Researcher: The target is a putative 4-hydroxy-4-methyl-2-oxoglutarate aldolase from Actinomycetota: MDRLGVLDSRIQAVWPGARVAGPALTIWTRAGDNLLIHQALTVVRPGDVIVVNGEGDESRALIGELIGGRAKARGCAGFVIDGAIRDAEGLGELGMPVFARAVTPAGPYKNGPGRMHETIAVGGVAVAPGDILIGDADGVVMVPQARAAEIADAAEAVLRKEDGMRAEIERGA

The starting design is a 65-residue minibinder: SEEENEEKVERFRKAMEEAFKSSGKEDNFLKVFKILAEAFEEAGDNEELRKRLAELSQEIFEKSR

How does it sit?

Modeller: All structures and binding effects here are computed rather than measured. On binder helix 2, F29, L30, F33, L36 and A37 cover a hydrophobic patch formed by target L4, I132, I134, V141 and V143. Binder F40 rests against target P23 and G47. From helix 3, R50 pairs with target D48, and F61 lies over target R19, V20, A21 and I134. This design is the template until a mutant improves on it.

Researcher: Should K34Y be avoided?

Modeller: Yes, predicted binding drops. On helix 2, K34 forms a salt bridge with target D2. Tyrosine keeps the contact with target V143 and reaches target A148 and I151, but that packing apparently cannot repay the lost charge pair. Binder F29 also leaves target I134.

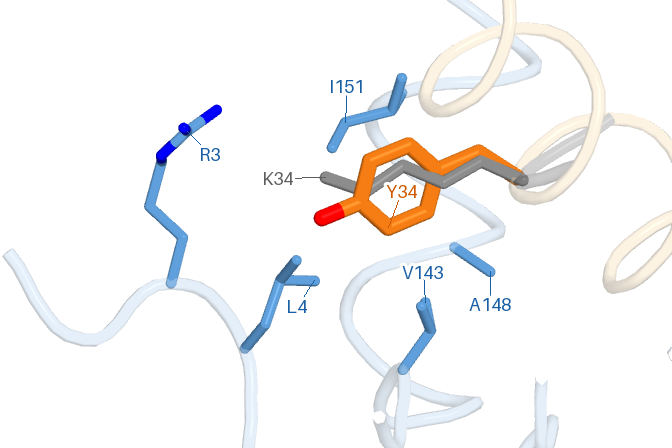
K34Y, with the old side chain gray, the new one orange, and target residues including V143, A148 and I151 blue. In every panel, a dashed line is a polar contact in that particular model; the text follows the consensus of the predictions, so the two can differ.

Researcher: Up, down, or flat: binding after F33I+E38L+E41L?

Modeller: Far down, in the prediction. F33 spans target I132, I134 and V143, whereas the smaller isoleucine meets only target A21 in a shifted pose. The new leucines touch target A152 and Q145. Losing the ring is a plausible cause, though no edit is tested alone.

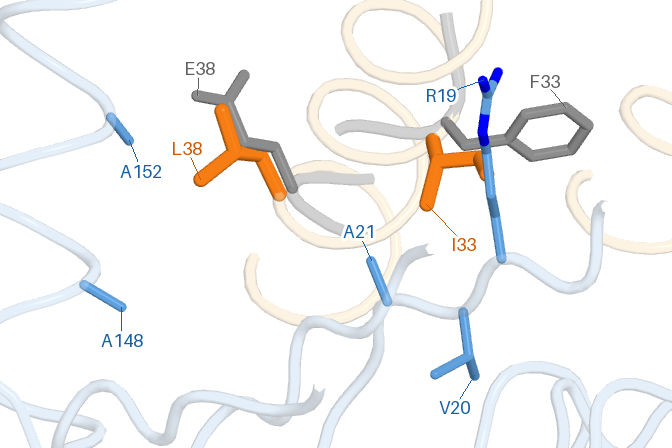
F33I and E38L, with target R19, A21, A148 and A152.

Researcher: Is E26T+E38L+F61S worth making?

Modeller: Probably not; binding is predicted to fall steeply, and no reliable pose emerges. In the template, E26 only grazes target L4 and E38 has no lasting contact. I suspect F61S, since a small polar serine cannot cover target A21 and I134 as a ring does, but the edits come together.

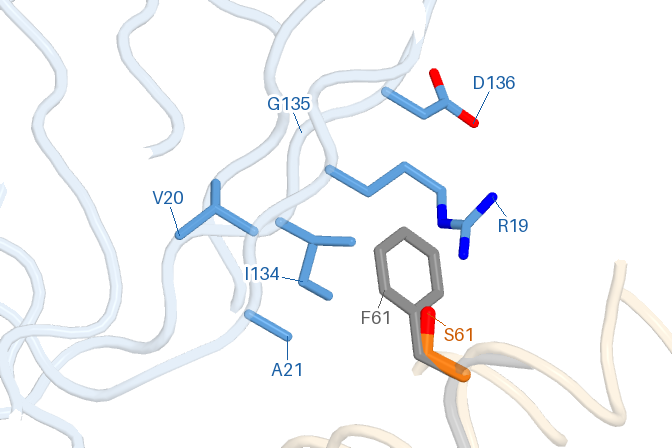
F61S laid onto the template's pose, with target R19, V20, A21 and I134.

Researcher: Does K51R impair binding?

Modeller: No; predicted binding is about the same. Either side chain leans from helix 3 onto target P46, offering a long stem and a positive tip. The template stays as it is.

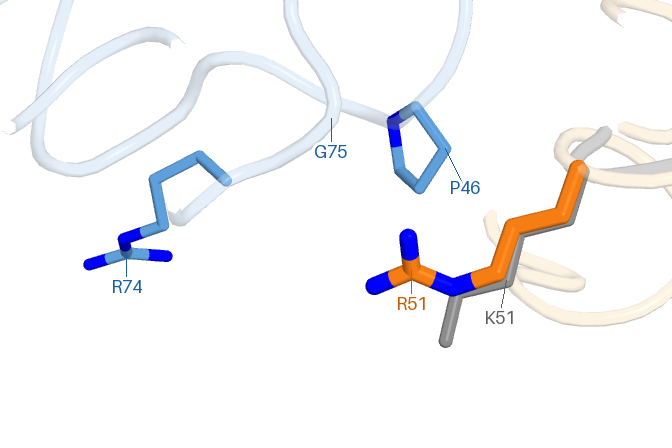
K51R, with target P46, R74 and G75.

Researcher: Should I steer clear of F29L+E41S+E47D?

Modeller: Yes, modelled binding drops. Leucine gives up F29's contacts with target L4, I134 and V141. The shorter D47 still touches target P46 but loses the salt bridge to target R74. S41 gains a hydrogen bond to target Q145, seemingly too little compensation. Either loss could matter.

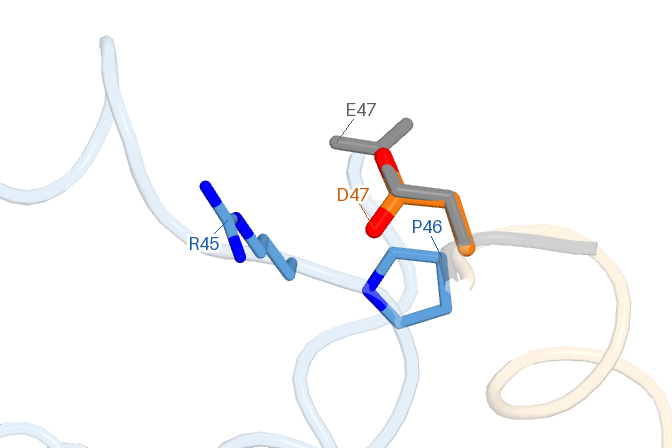
E47D, with target R45 and P46.

Researcher: Does binding go up, down, or stay flat with R50E?

Modeller: Sharply down, as computed, with no dependable pose. R50 lies along target R45 and P46, hydrogen-bonds to that proline's backbone and forms a salt bridge with target D48. Glutamate cannot donate that bond and would probably repel the aspartate.

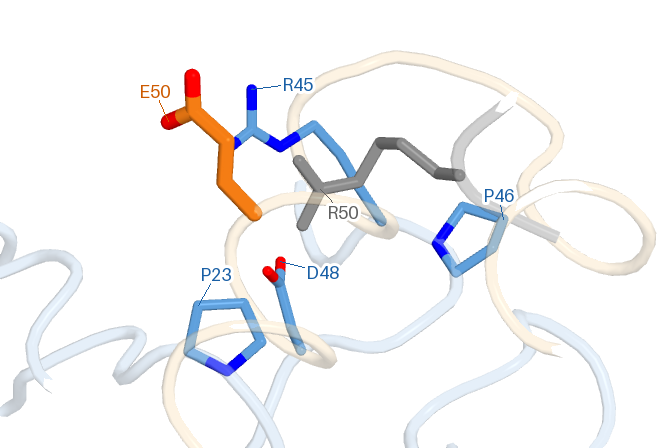
R50E laid onto the template's pose, with target R45, P46 and D48.

Researcher: I'm thinking about A37M. Worth it?

Modeller: Probably not; a large loss is predicted, and the binder's placement becomes uncertain. A37 tucks its methyl group against target I132 and Q145. Helix 2 likely runs too close to the target there to fit methionine.

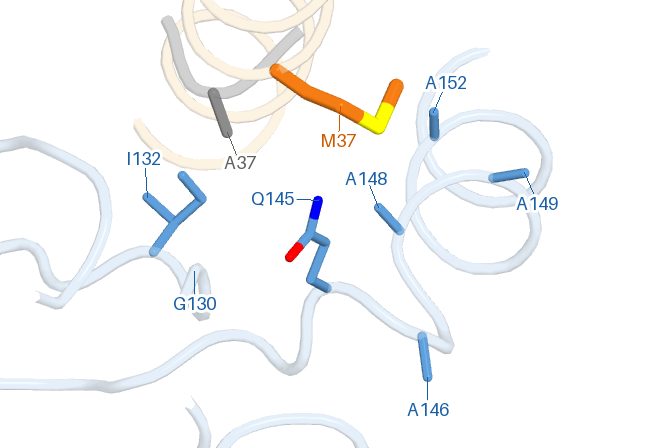
A37M, with target I132, Q145 and A148.

Researcher: Does L36E+A37N+R50L impair binding?

Modeller: Yes, predicted binding is severely impaired, leaving no trustworthy pose. L36 and A37 both touch target I132, a poor partner for polar groups, and leucine cannot make R50's polar bonds. Any of these could contribute.

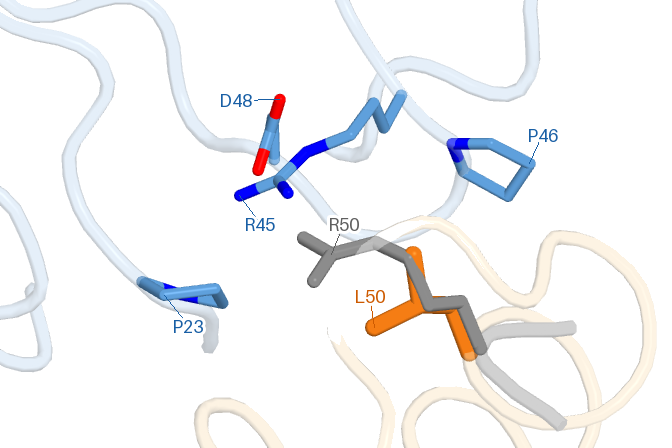
R50L laid onto the template's pose, with target R45, P46 and D48.

Researcher: Should R50Q be avoided?

Modeller: Yes, computed binding plunges, and the pose is unresolved. Glutamine can donate hydrogen bonds, but it is shorter than arginine and uncharged. With R50E, this suggests that avoiding repulsion is not enough: the position seems to need reach and a positive charge for target D48.

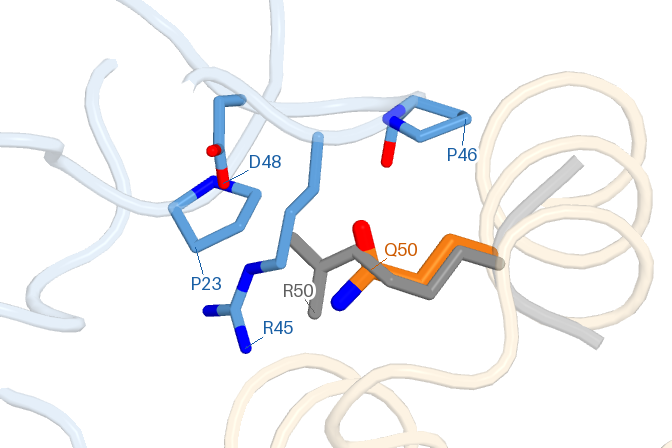
R50Q laid onto the template's pose, with target P23, P46 and D48.

Researcher: Up, down, or flat after L36W?

Modeller: Down by a lot, the prediction says, with no convincing placement. L36 fits against target I132, on a strand. Tryptophan is hydrophobic too, so its bulky, rigid ring is the likely problem.

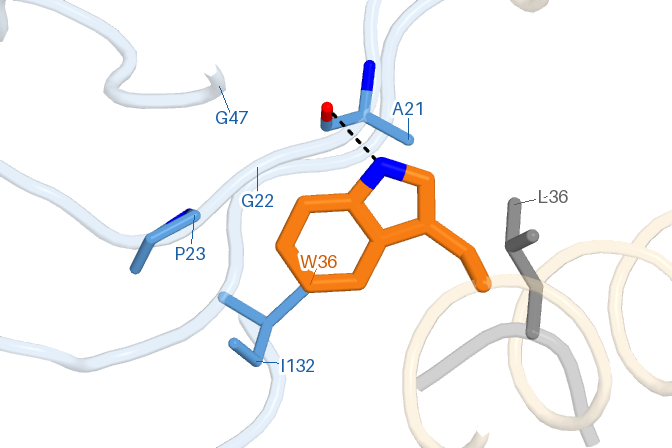
L36W, with target A21, P23 and I132.

Researcher: Would F61Y be worth it?

Modeller: Probably not; binding is expected to fall heavily, and no clear pose remains. Tyrosine adds only a hydroxyl, but where F61 meets target V20, A21 and I134, that group may lack room or a hydrogen-bond partner.

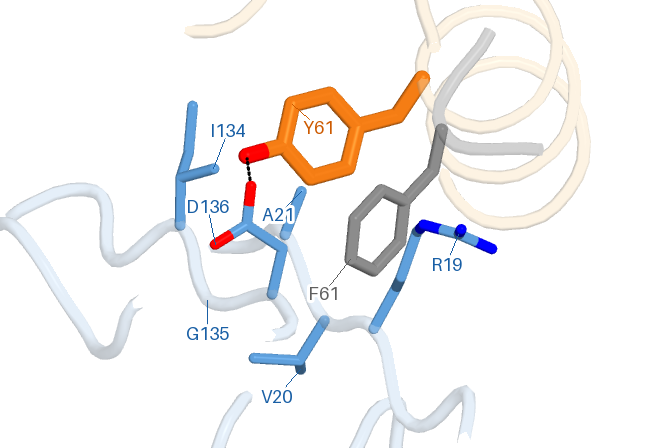
F61Y, with target R19, V20, A21 and I134.

Researcher: Does N28Q impair binding?

Modeller: No, it improves predicted binding, and this mutant becomes the template. Neither amide, on helix 2, keeps steady contact with the target, so local contacts don't explain the gain. The pose shifts, however: binder E18 and K34 form salt bridges with target R166 and E156 respectively, and binder L30 reaches target I151, while F61 leaves target V20.

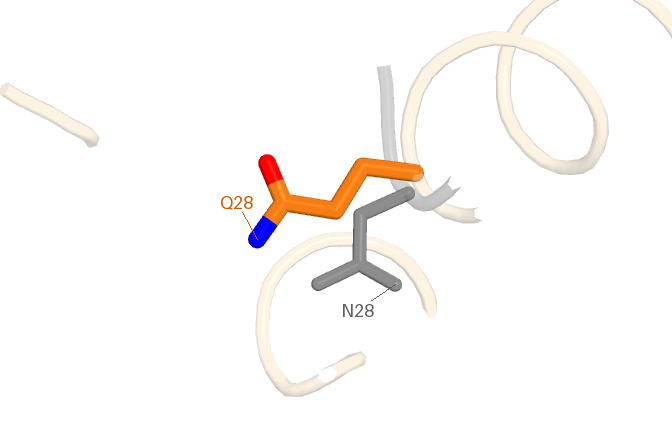
N28Q, with no target residue near enough to draw.

Researcher: Should K25L+E26K+F40N be avoided?

Modeller: Yes, modelled binding drops far below the new template's, without a credible pose. In that template, K25 pairs with target D138 and E26 with target R3, while F40 covers target P23 and G47. The mutant removes one charge, reverses another and trades a ring for a small amide. Their effects can't be separated.

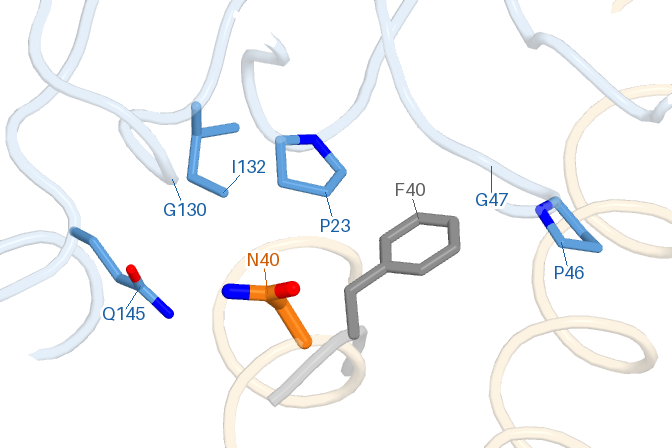
F40N, with target P23, P46 and G47.

Researcher: Up, down, or flat: binding after V32L?

Modeller: Up, by prediction, so V32L joins N28Q in the template. Both side chains touch target I134 from helix 2. The longer leucine may adjust how the binder seats, since binder L30 gains contact with target A154 and binder S64 now hydrogen-bonds to target R19.

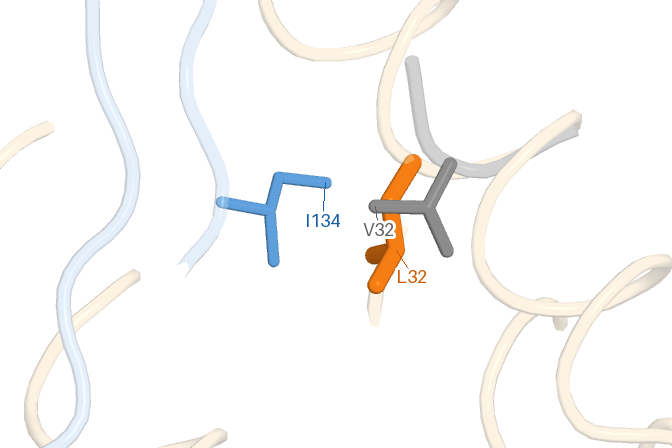
V32L, with target I134.

Researcher: What about F29L+K51R+S64N? Worth it?

Modeller: Probably, yes. A gain is predicted, and all three edits enter the template. L29 keeps target M1 and I134 but gives up target L4 and V141. R51 stays on target P46. N64 merely brushes target R19, losing the hydrogen bond, and binder L32 leaves target I134. These contacts don't account for the gain. K51R alone is neutral on the starting design, and F29L also appears in a losing mutant, so no single edit earns the credit.

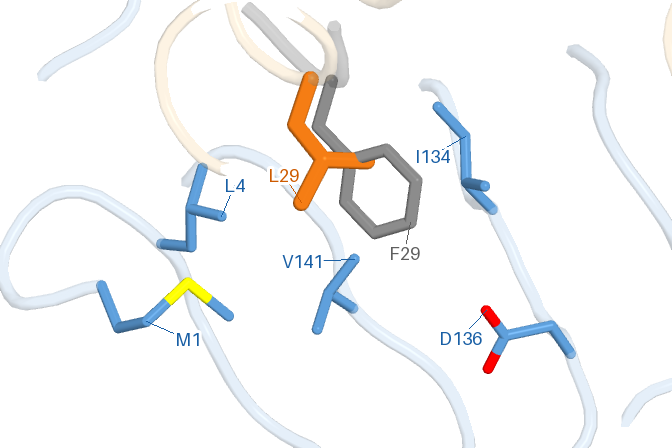
F29L, with target M1, L4, I134 and V141.

Researcher: Does F61D impair binding?

Modeller: Yes, predicted binding is badly impaired, and the binder can't be placed with confidence. F61 covers target A21 and I134. A short, charged aspartate probably suits that nonpolar surface poorly, even with target R19 nearby.

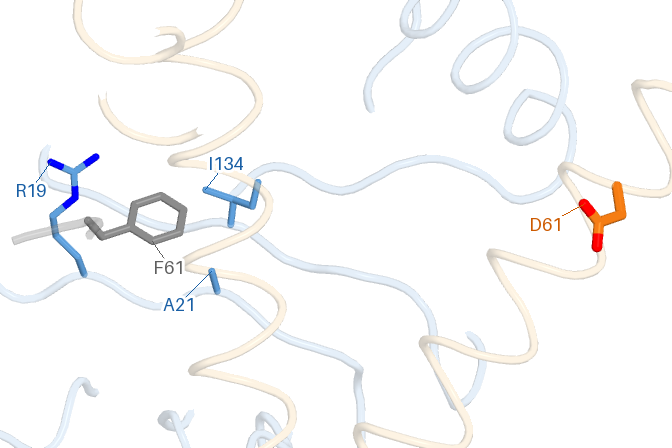
F61D laid onto the template's pose, with target R19, A21 and I134.

Researcher: Which design is best overall?

Modeller: The one carrying N28Q+F29L+V32L+K51R+S64N: SEEENEEKVERFRKAMEEAFKSSGKEDQLLKLFKILAEAFEEAGDNEELRRRLAELSQEIFEKNR

It is predicted to bind far better than the start, with a confidently modelled interface.

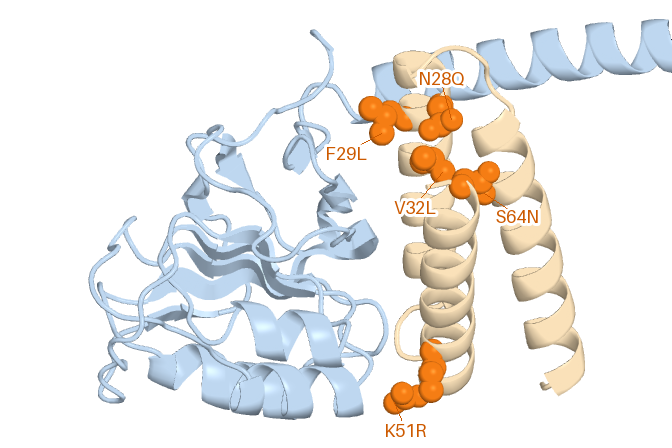
The final complex, with the target pale blue, the binder pale orange and the side chains changed from the start as orange spheres.

Researcher: What does this target want from a binder?

Modeller: The predictions favor a closely fitted hydrophobic face over target A21, I132 and I134. On the binder, that means leucine at 36, a small alanine at 37 and phenylalanine at 61. Binder F33 and F40 also look worth keeping, although that evidence comes from combined edits. Beside this face, they favor arginine at binder position 50, bonding to target D48 and the backbone of target P46.

Around the rim, the best design matches charges: binder E18, K25, E26, K31 and D45 pair with target R166, D136, R3, E162 and R45 respectively. The predicted gains come from modest edits, such as N28Q and V32L, that leave the core residues in place. The predictions argue against bulk at binder positions 36 and 37, polar groups at 61, even an added hydroxyl, and loss of the positive charge at 50 or, less severely, at 34.